# Mutating a minibinder against the PCI domain of eIF3 subunit C

The binder covers a largely hydrophobic, helical surface, with charged residues at its edge, on the PCI domain of eukaryotic translation initiation factor 3 subunit C from Debaryomyces hansenii. Its 64 residues form two helices, and both touch the target.

Target sequence: FHMHINLELLECVFMTSSLLIEIPAMAAVSSSSKDSKRKASLKSFKSKLDFHERQYFTGPPESIKDHVVHSSIALQKGDWAKAYKLLSSIKIWKLIPDNEQLLSMMKKQLQVEGLRTYIFTYKSIYTKLSIAKLSAIFDIEKESVYSIIDKMIQPGDISGSIDESKSFVNFTTNDH

Starting binder: EINEIVIRILSAMPALADLYRRLIASGGGEEEREFEEKKREFKRLLKELEEALERQDREEEEER

A model of the two together, with the target as the first chain:
Amino acid sequence: FHMHINLELLECVFMTSSLLIEIPAMAAVSSSSKDSKRKASLKSFKSKLDFHERQYFTGPPESIKDHVVHSSIALQKGDWAKAYKLLSSIKIWKLIPDNEQLLSMMKKQLQVEGLRTYIFTYKSIYTKLSIAKLSAIFDIEKESVYSIIDKMIQPGDISGSIDESKSFVNFTTNDH
Amino acid sequence: EINEIVIRILSAMPALADLYRRLIASGGGEEEREFEEKKREFKRLLKELEEALERQDREEEEER
């Protein structure tokens, strides 16, 4: 055992950041899974970030890699709680003093990115979703859920609308 | 400290994630320039974290 713990922490931070970026993006592209051009773009994310400048940065220990892989699988399904449980259980975080704020922030980001992933996945399956139900599933305040969804609709990331009572998001599956 | 640097890195993730999604959808252009700018900032923060960890490691060795 001769690896510097600081390289393991750096790798863990990098892989966690990559997970938060890639998983919602994969879900956003999944409705156009017949578009091989977009799929090819997703698998180059790590190379576009170009963080392989150190020979020690060849990959995390097997236990960290396993936790990150299983977390990514959970988040792909929108299961933020399982993803958080797996990521927060990685021992390397405990080496950071006063890590409670850090882990709380990571939890909140997994909740938000889990919500995005869920919406991207289910926008092609359901005609509407309850904002109150989404708030309960992802443990995000209803107003914040509304804001996140509105910011997904405004730039055209999803096709839909939120009703006047702010109770439901209605998806449109056609671009007529 | 290490804690604060990691918090800064994670705090930058929503903006970088949004740009990445837009870059994939658009295929380039202005989004690529914005993404490259945010990517440089992210790499700078990772470098800052690496340097802080190396300082911490040296201090622990000297205390032994």

Every structure and binding outcome here comes from computation, and none is measured. Each mutant is compared with the template, the best design so far. Mutations always refer to the binder.

## N3Q, V6I and L53M

It seems that N3→Q, V6→I and L53→M together are unfavorable to predicted binding. In helix 1 of the template, N3 hydrogen-bonds to the backbone of target P97 and D98, and V6 packs against target V13 and L102. In helix 2, L53 meets target N6 and L9. The mutant has no reliable pose, and no single mutation can be blamed.

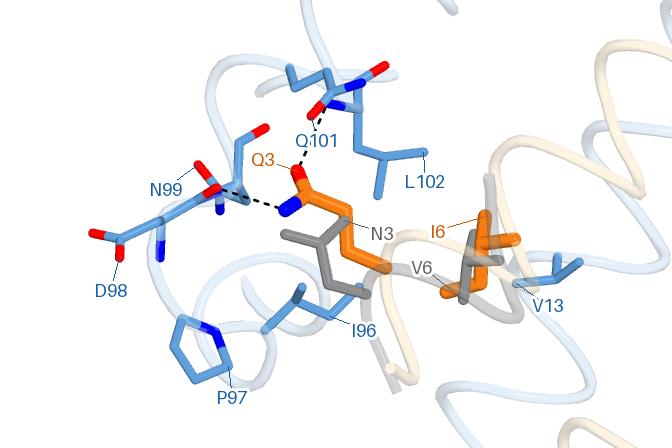
N3→Q and V6→I near target V13, I96 and L102, with old side chains gray, new ones orange and target residues blue. Here and below, any dashes link polar atoms that lie close in one sampled model; the text counts only contacts that most of the models share.

## I24T and F35M

With I24→T and F35→M installed, the binder is expected to be far inferior. I24 rests on target V29 and S41, and F35 on target K48. The mutant cannot be placed confidently; losing hydrophobic bulk at either site could be responsible.

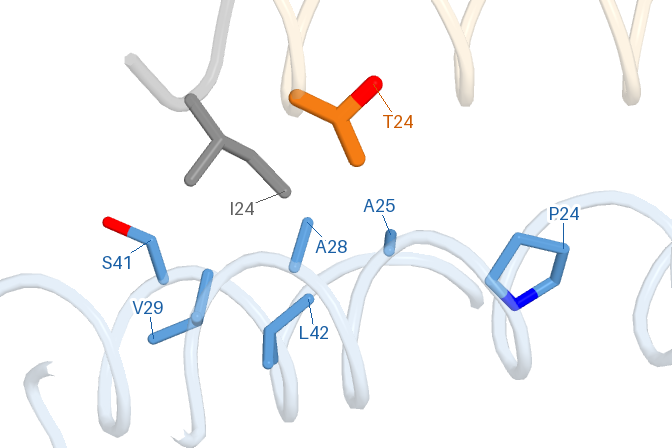
I24→T, laid onto the template's pose, near target V29 and S41.

## F42V

F42→V — predicted call: worse. From helix 2, F42 reaches target S17, L49 and F51. The new pose is uncertain, but valine is probably too short to span that patch.

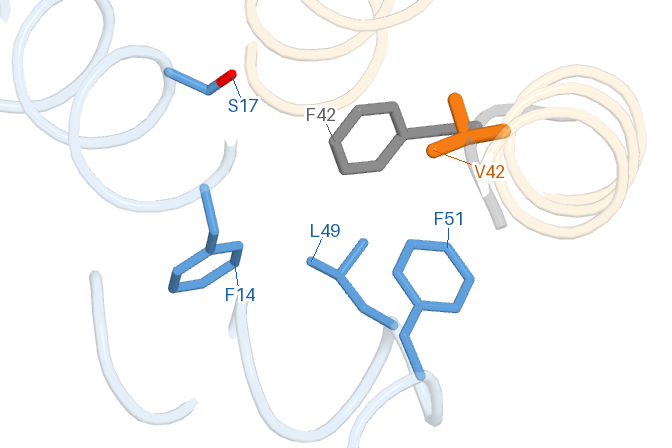
F42→V with target F14, S17, L49 and F51.

## P14K

P14→K appears strongly unfavorable to modelled binding. P14, in helix 1, only grazes target Q109, and the mutant has no dependable pose. So slight a contact does not explain the loss; proline may matter for the local helix shape.

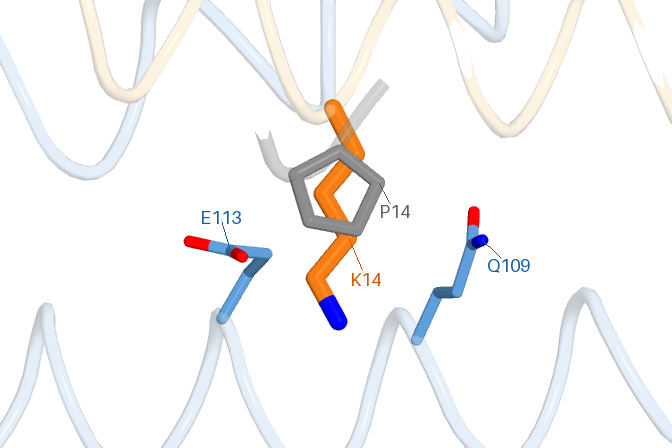
P14→K, overlaid on the template's pose, beside target Q109 and E113.

## L10V

With L10→V in helix 1, the binder is predicted to be much weaker. L10 packs against target L102 and M105, while its backbone hydrogen-bonds to target Q109. No convincing pose emerges, and the shorter valine plausibly underfills this hydrophobic site.

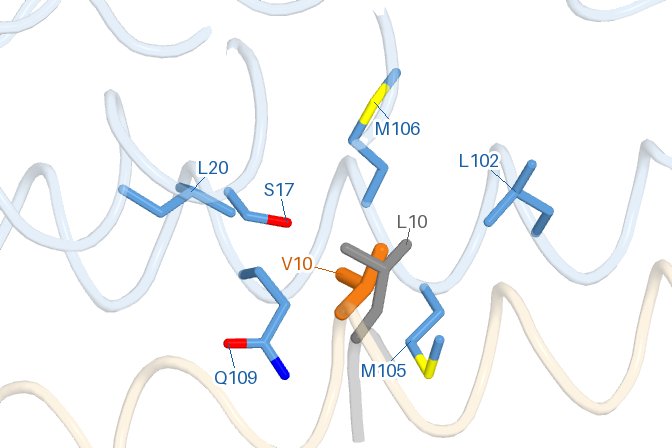
L10→V among target L102, M105, M106 and Q109.

## Y20L and K43N

Y20→L with K43→N — computed call: far worse. Y20 lies against target I21, A25 and F45, and K43 against target F51. The mutant's placement is unresolved, and this pair alone cannot separate the two effects.

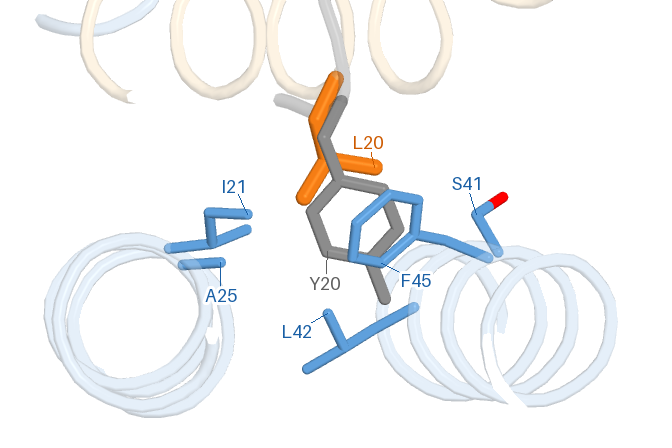
Y20→L near target I21, A25 and F45.

## I2V

It seems that I2→V, at the start of helix 1, hurts predicted binding. I2 packs on target I96, whereas valine only brushes target L9. Hydrogen bonds from binder K39 to target K48 and from binder L53 to target N6 also disappear, suggesting a shift in the whole pose.

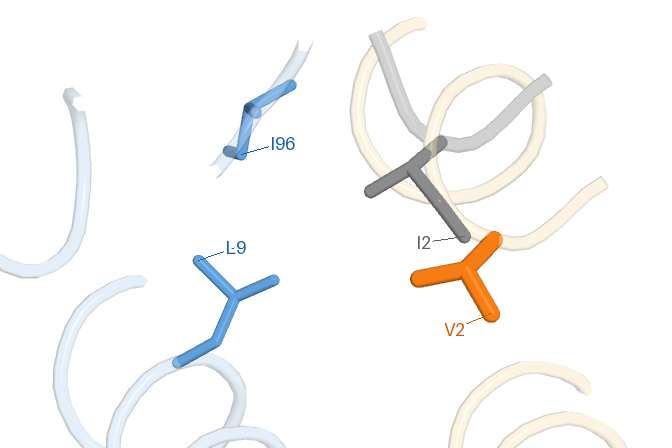
I2→V with target L9 and I96.

## Y20L

With Y20→L alone, the binder is expected to be far inferior, so this mutation suffices for a large loss without K43→N. The pose is again uncertain. Leucine presumably cannot replace the broad ring against target I21, A25 and F45.

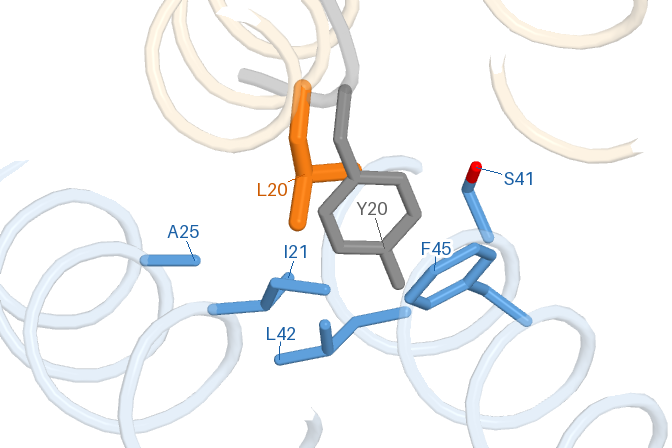
Y20→L among target I21, A25, L42 and F45.

## K43N and L49V

K43→N with L49→V — predicted call: far worse. Both shorten helix 2 side chains: K43 leans on target F51, and binder L49 on target L10 and V13. The mutant finds no trustworthy pose, and either shortening could contribute.

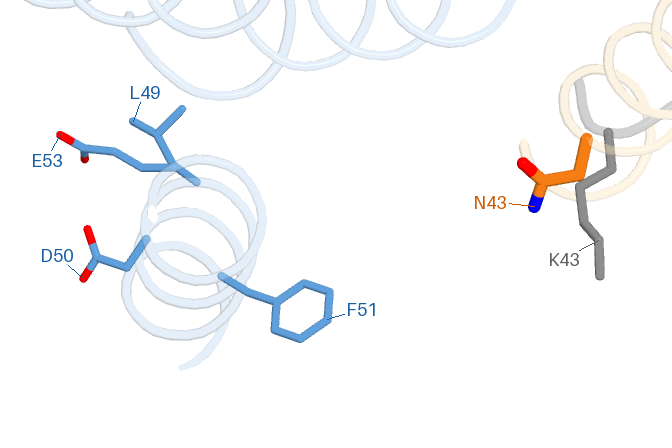
K43→N near target L49, D50 and F51.

## E50L

E50→L, when placed in the template, looks favorable to computed binding. Both side chains pack from helix 2 onto target L10, so the likely benefit is chemical: a hydrocarbon suits that leucine better than a carboxylate does. This mutant becomes the template.

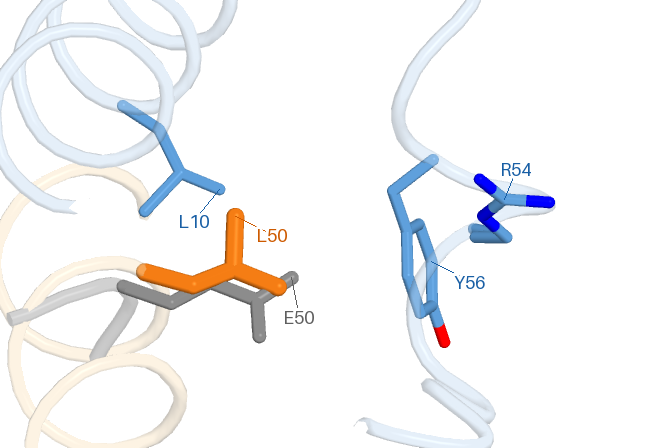
E50→L with target L10, R54 and Y56.

## N3G, L10F and L16M

With N3→G, L10→F and L16→M installed in helix 1, the binder is predicted to be superior. F10 keeps leucine's contacts and adds target T16, W93 and M106. G3 gives up asparagine's hydrogen bonds and scarcely reaches target I96, while M16 stays on target I21. Elsewhere, binder P14 settles against target Q109, and binder D57 loses contact with target H2 and N6.

Fuller packing by F10 is a plausible explanation, though it is not isolated. All three mutations carry forward.

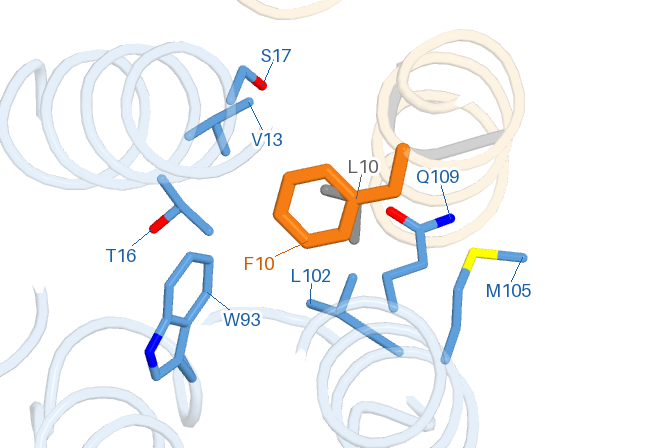
L10→F among target T16, W93, L102 and M105.

## R21S and L23Y

R21→S with L23→Y — modelled call: better. R21 packs on target A25 and F120 but brings its positive charge close to target R116. S21 keeps the A25 contact and hydrogen-bonds to R116 instead. Y23 just skims target K48, where leucine had no stable contact.

Salt bridges also form from binder D18 to target R116 and from binder R22 to target D157, although F10 loses target M105. Relief of charge repulsion may underlie the gain. Both mutations enter the template.

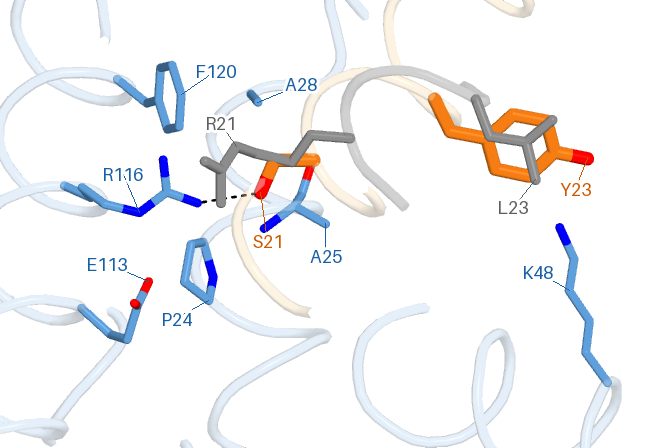
R21→S and L23→Y near target A25, K48, R116 and F120.

## S21Y

It seems that S21→Y is unfavorable to predicted binding. Tyrosine adds packing on target A28, R116, F120 and D157, and trades the hydrogen bond to R116 for one to D157. More contact is no help here; perhaps this charged edge better accommodates a small partner for R116. S21 stays.

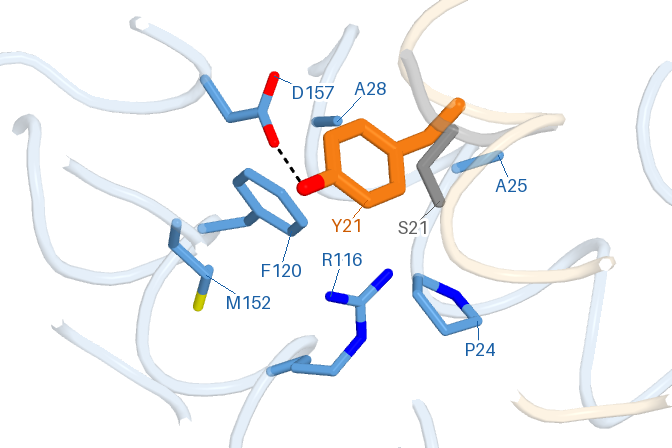
S21→Y among target A25, R116, F120 and D157.

## D18P and E54D

With D18→P and E54→D installed, the binder is expected to be about equivalent. P18 packs on target R116, losing aspartate's salt bridge but also its like-charge approach to target D157; these effects may cancel. In helix 2, the shorter D54 loosens the contact with target I5. Neither mutation is kept.

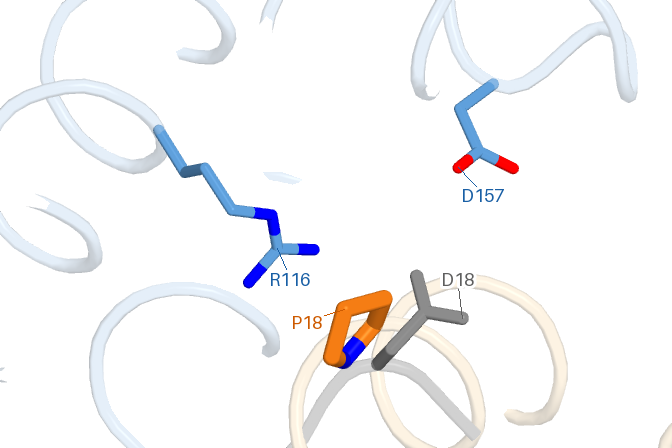
D18→P beside target R116 and D157.

## Y23A

Y23→A — predicted call: no real difference. Tyrosine's faint contact with target K48 goes, and alanine makes no lasting replacement. The ring looks dispensable, which points to R21→S as the likelier source of the earlier paired gain. The template retains Y23.

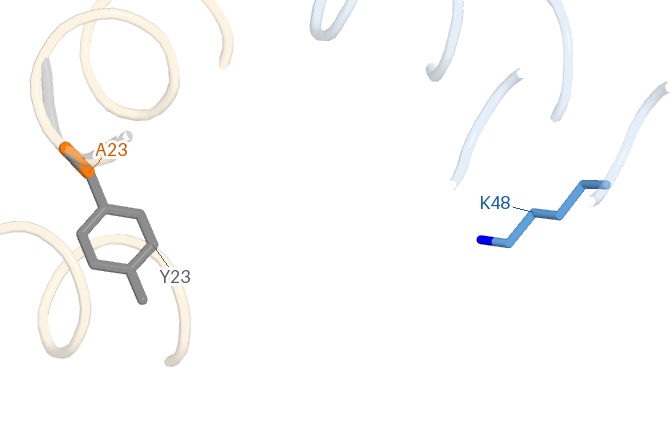
Y23→A beside target K48.

## I2M

I2→M appears inconsequential for computed binding. In this template I2 hardly reaches target L9. Methionine packs against it, but binder L46 loses target F14, possibly offsetting any benefit. I2 remains.

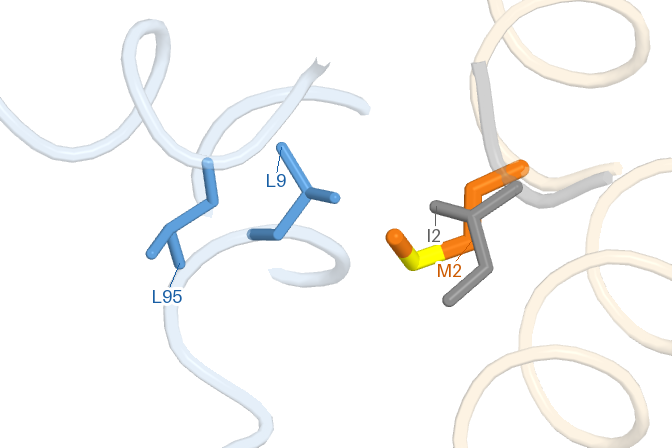
I2→M near target L9 and L95.

## V6A, I24L and K43N

With V6→A, I24→L and K43→N installed, the binder is predicted to be inferior. A6 retains target L102 but loses target V13 and I96. L24 keeps target V29, exchanges target A25 for L42, and gains a backbone hydrogen bond to target R38. N43 swaps packing on target L49 for a hydrogen bond to the target D50 backbone. Lost packing may outweigh the new bonds, but the effects are entangled.

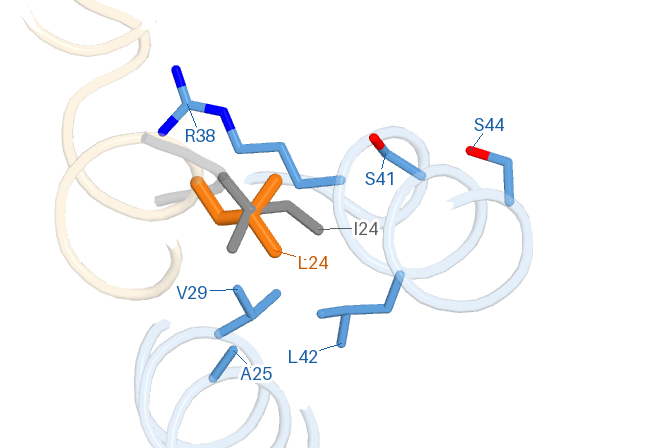
I24→L among target A25, V29, R38 and L42.

## I7F, M13L and I24L

I7→F, M13→L and I24→L — modelled call: about the same. F7 keeps isoleucine's contacts with target Q101 and M105, while L13 holds target S17 and I21 but loses target L20. L24 makes the same contacts as in the previous mutant, hinting that the loss there came from V6→A or K43→N. The template is unchanged.

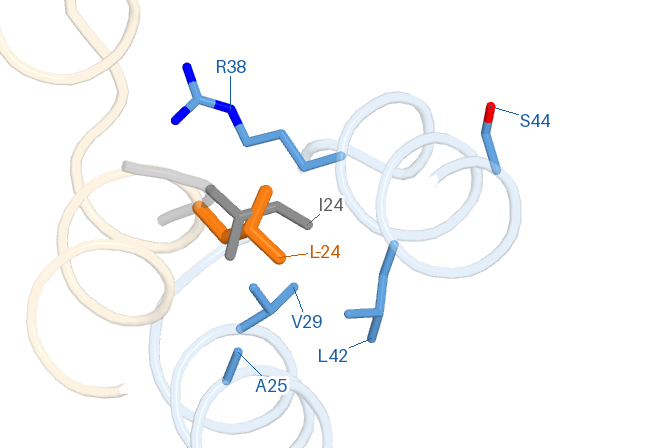
I24→L near target V29, R38, L42 and S44.

## The final design

The best design carries N3→G, L10→F, L16→M, R21→S, L23→Y and E50→L. It is predicted to bind far better than the starting binder, with a confidently modelled interface.

Final binder: EIGEIVIRIFSAMPAMADLYSRYIASGGGEEEREFEEKKREFKRLLKELLEALERQDREEEEER

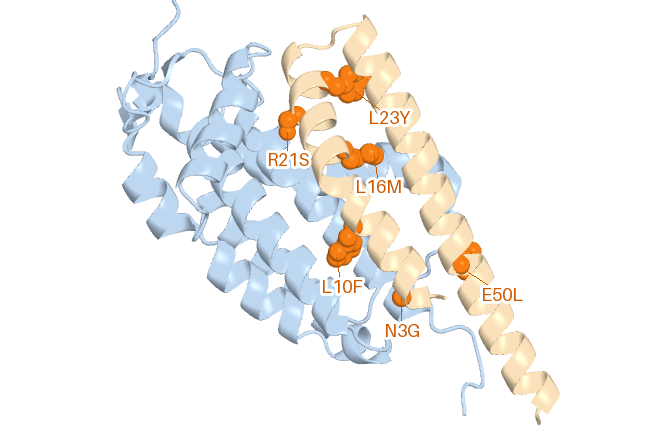
The final complex, with the target pale blue, the binder pale orange and side chains that differ from the start as orange spheres.

## What this target wants

The predictions favor substantial hydrophobic side chains along both helices. In helix 1, the best design sets phenylalanine at position 10 against target T16, L102 and M106, and tyrosine at 20 against target I21, A25 and F45. Binder V6, I7, M13, M16 and I24 extend that packing. In helix 2, the predictions favor phenylalanine at 42, against target F14, S17 and L49, and leucine over glutamate at 50, against target L10.

At the charged edge, they favor a small polar residue at 21, facing target R116, with binder R22 pairing with target D157. Position 23 appears permissive.

The mutations to avoid, by these predictions, are valine at 2, 10 or 42, leucine at 20, lysine in place of P14, and tyrosine in place of S21. Shortening V6, K43 or binder L49 is suspect, but is tested only alongside other mutations.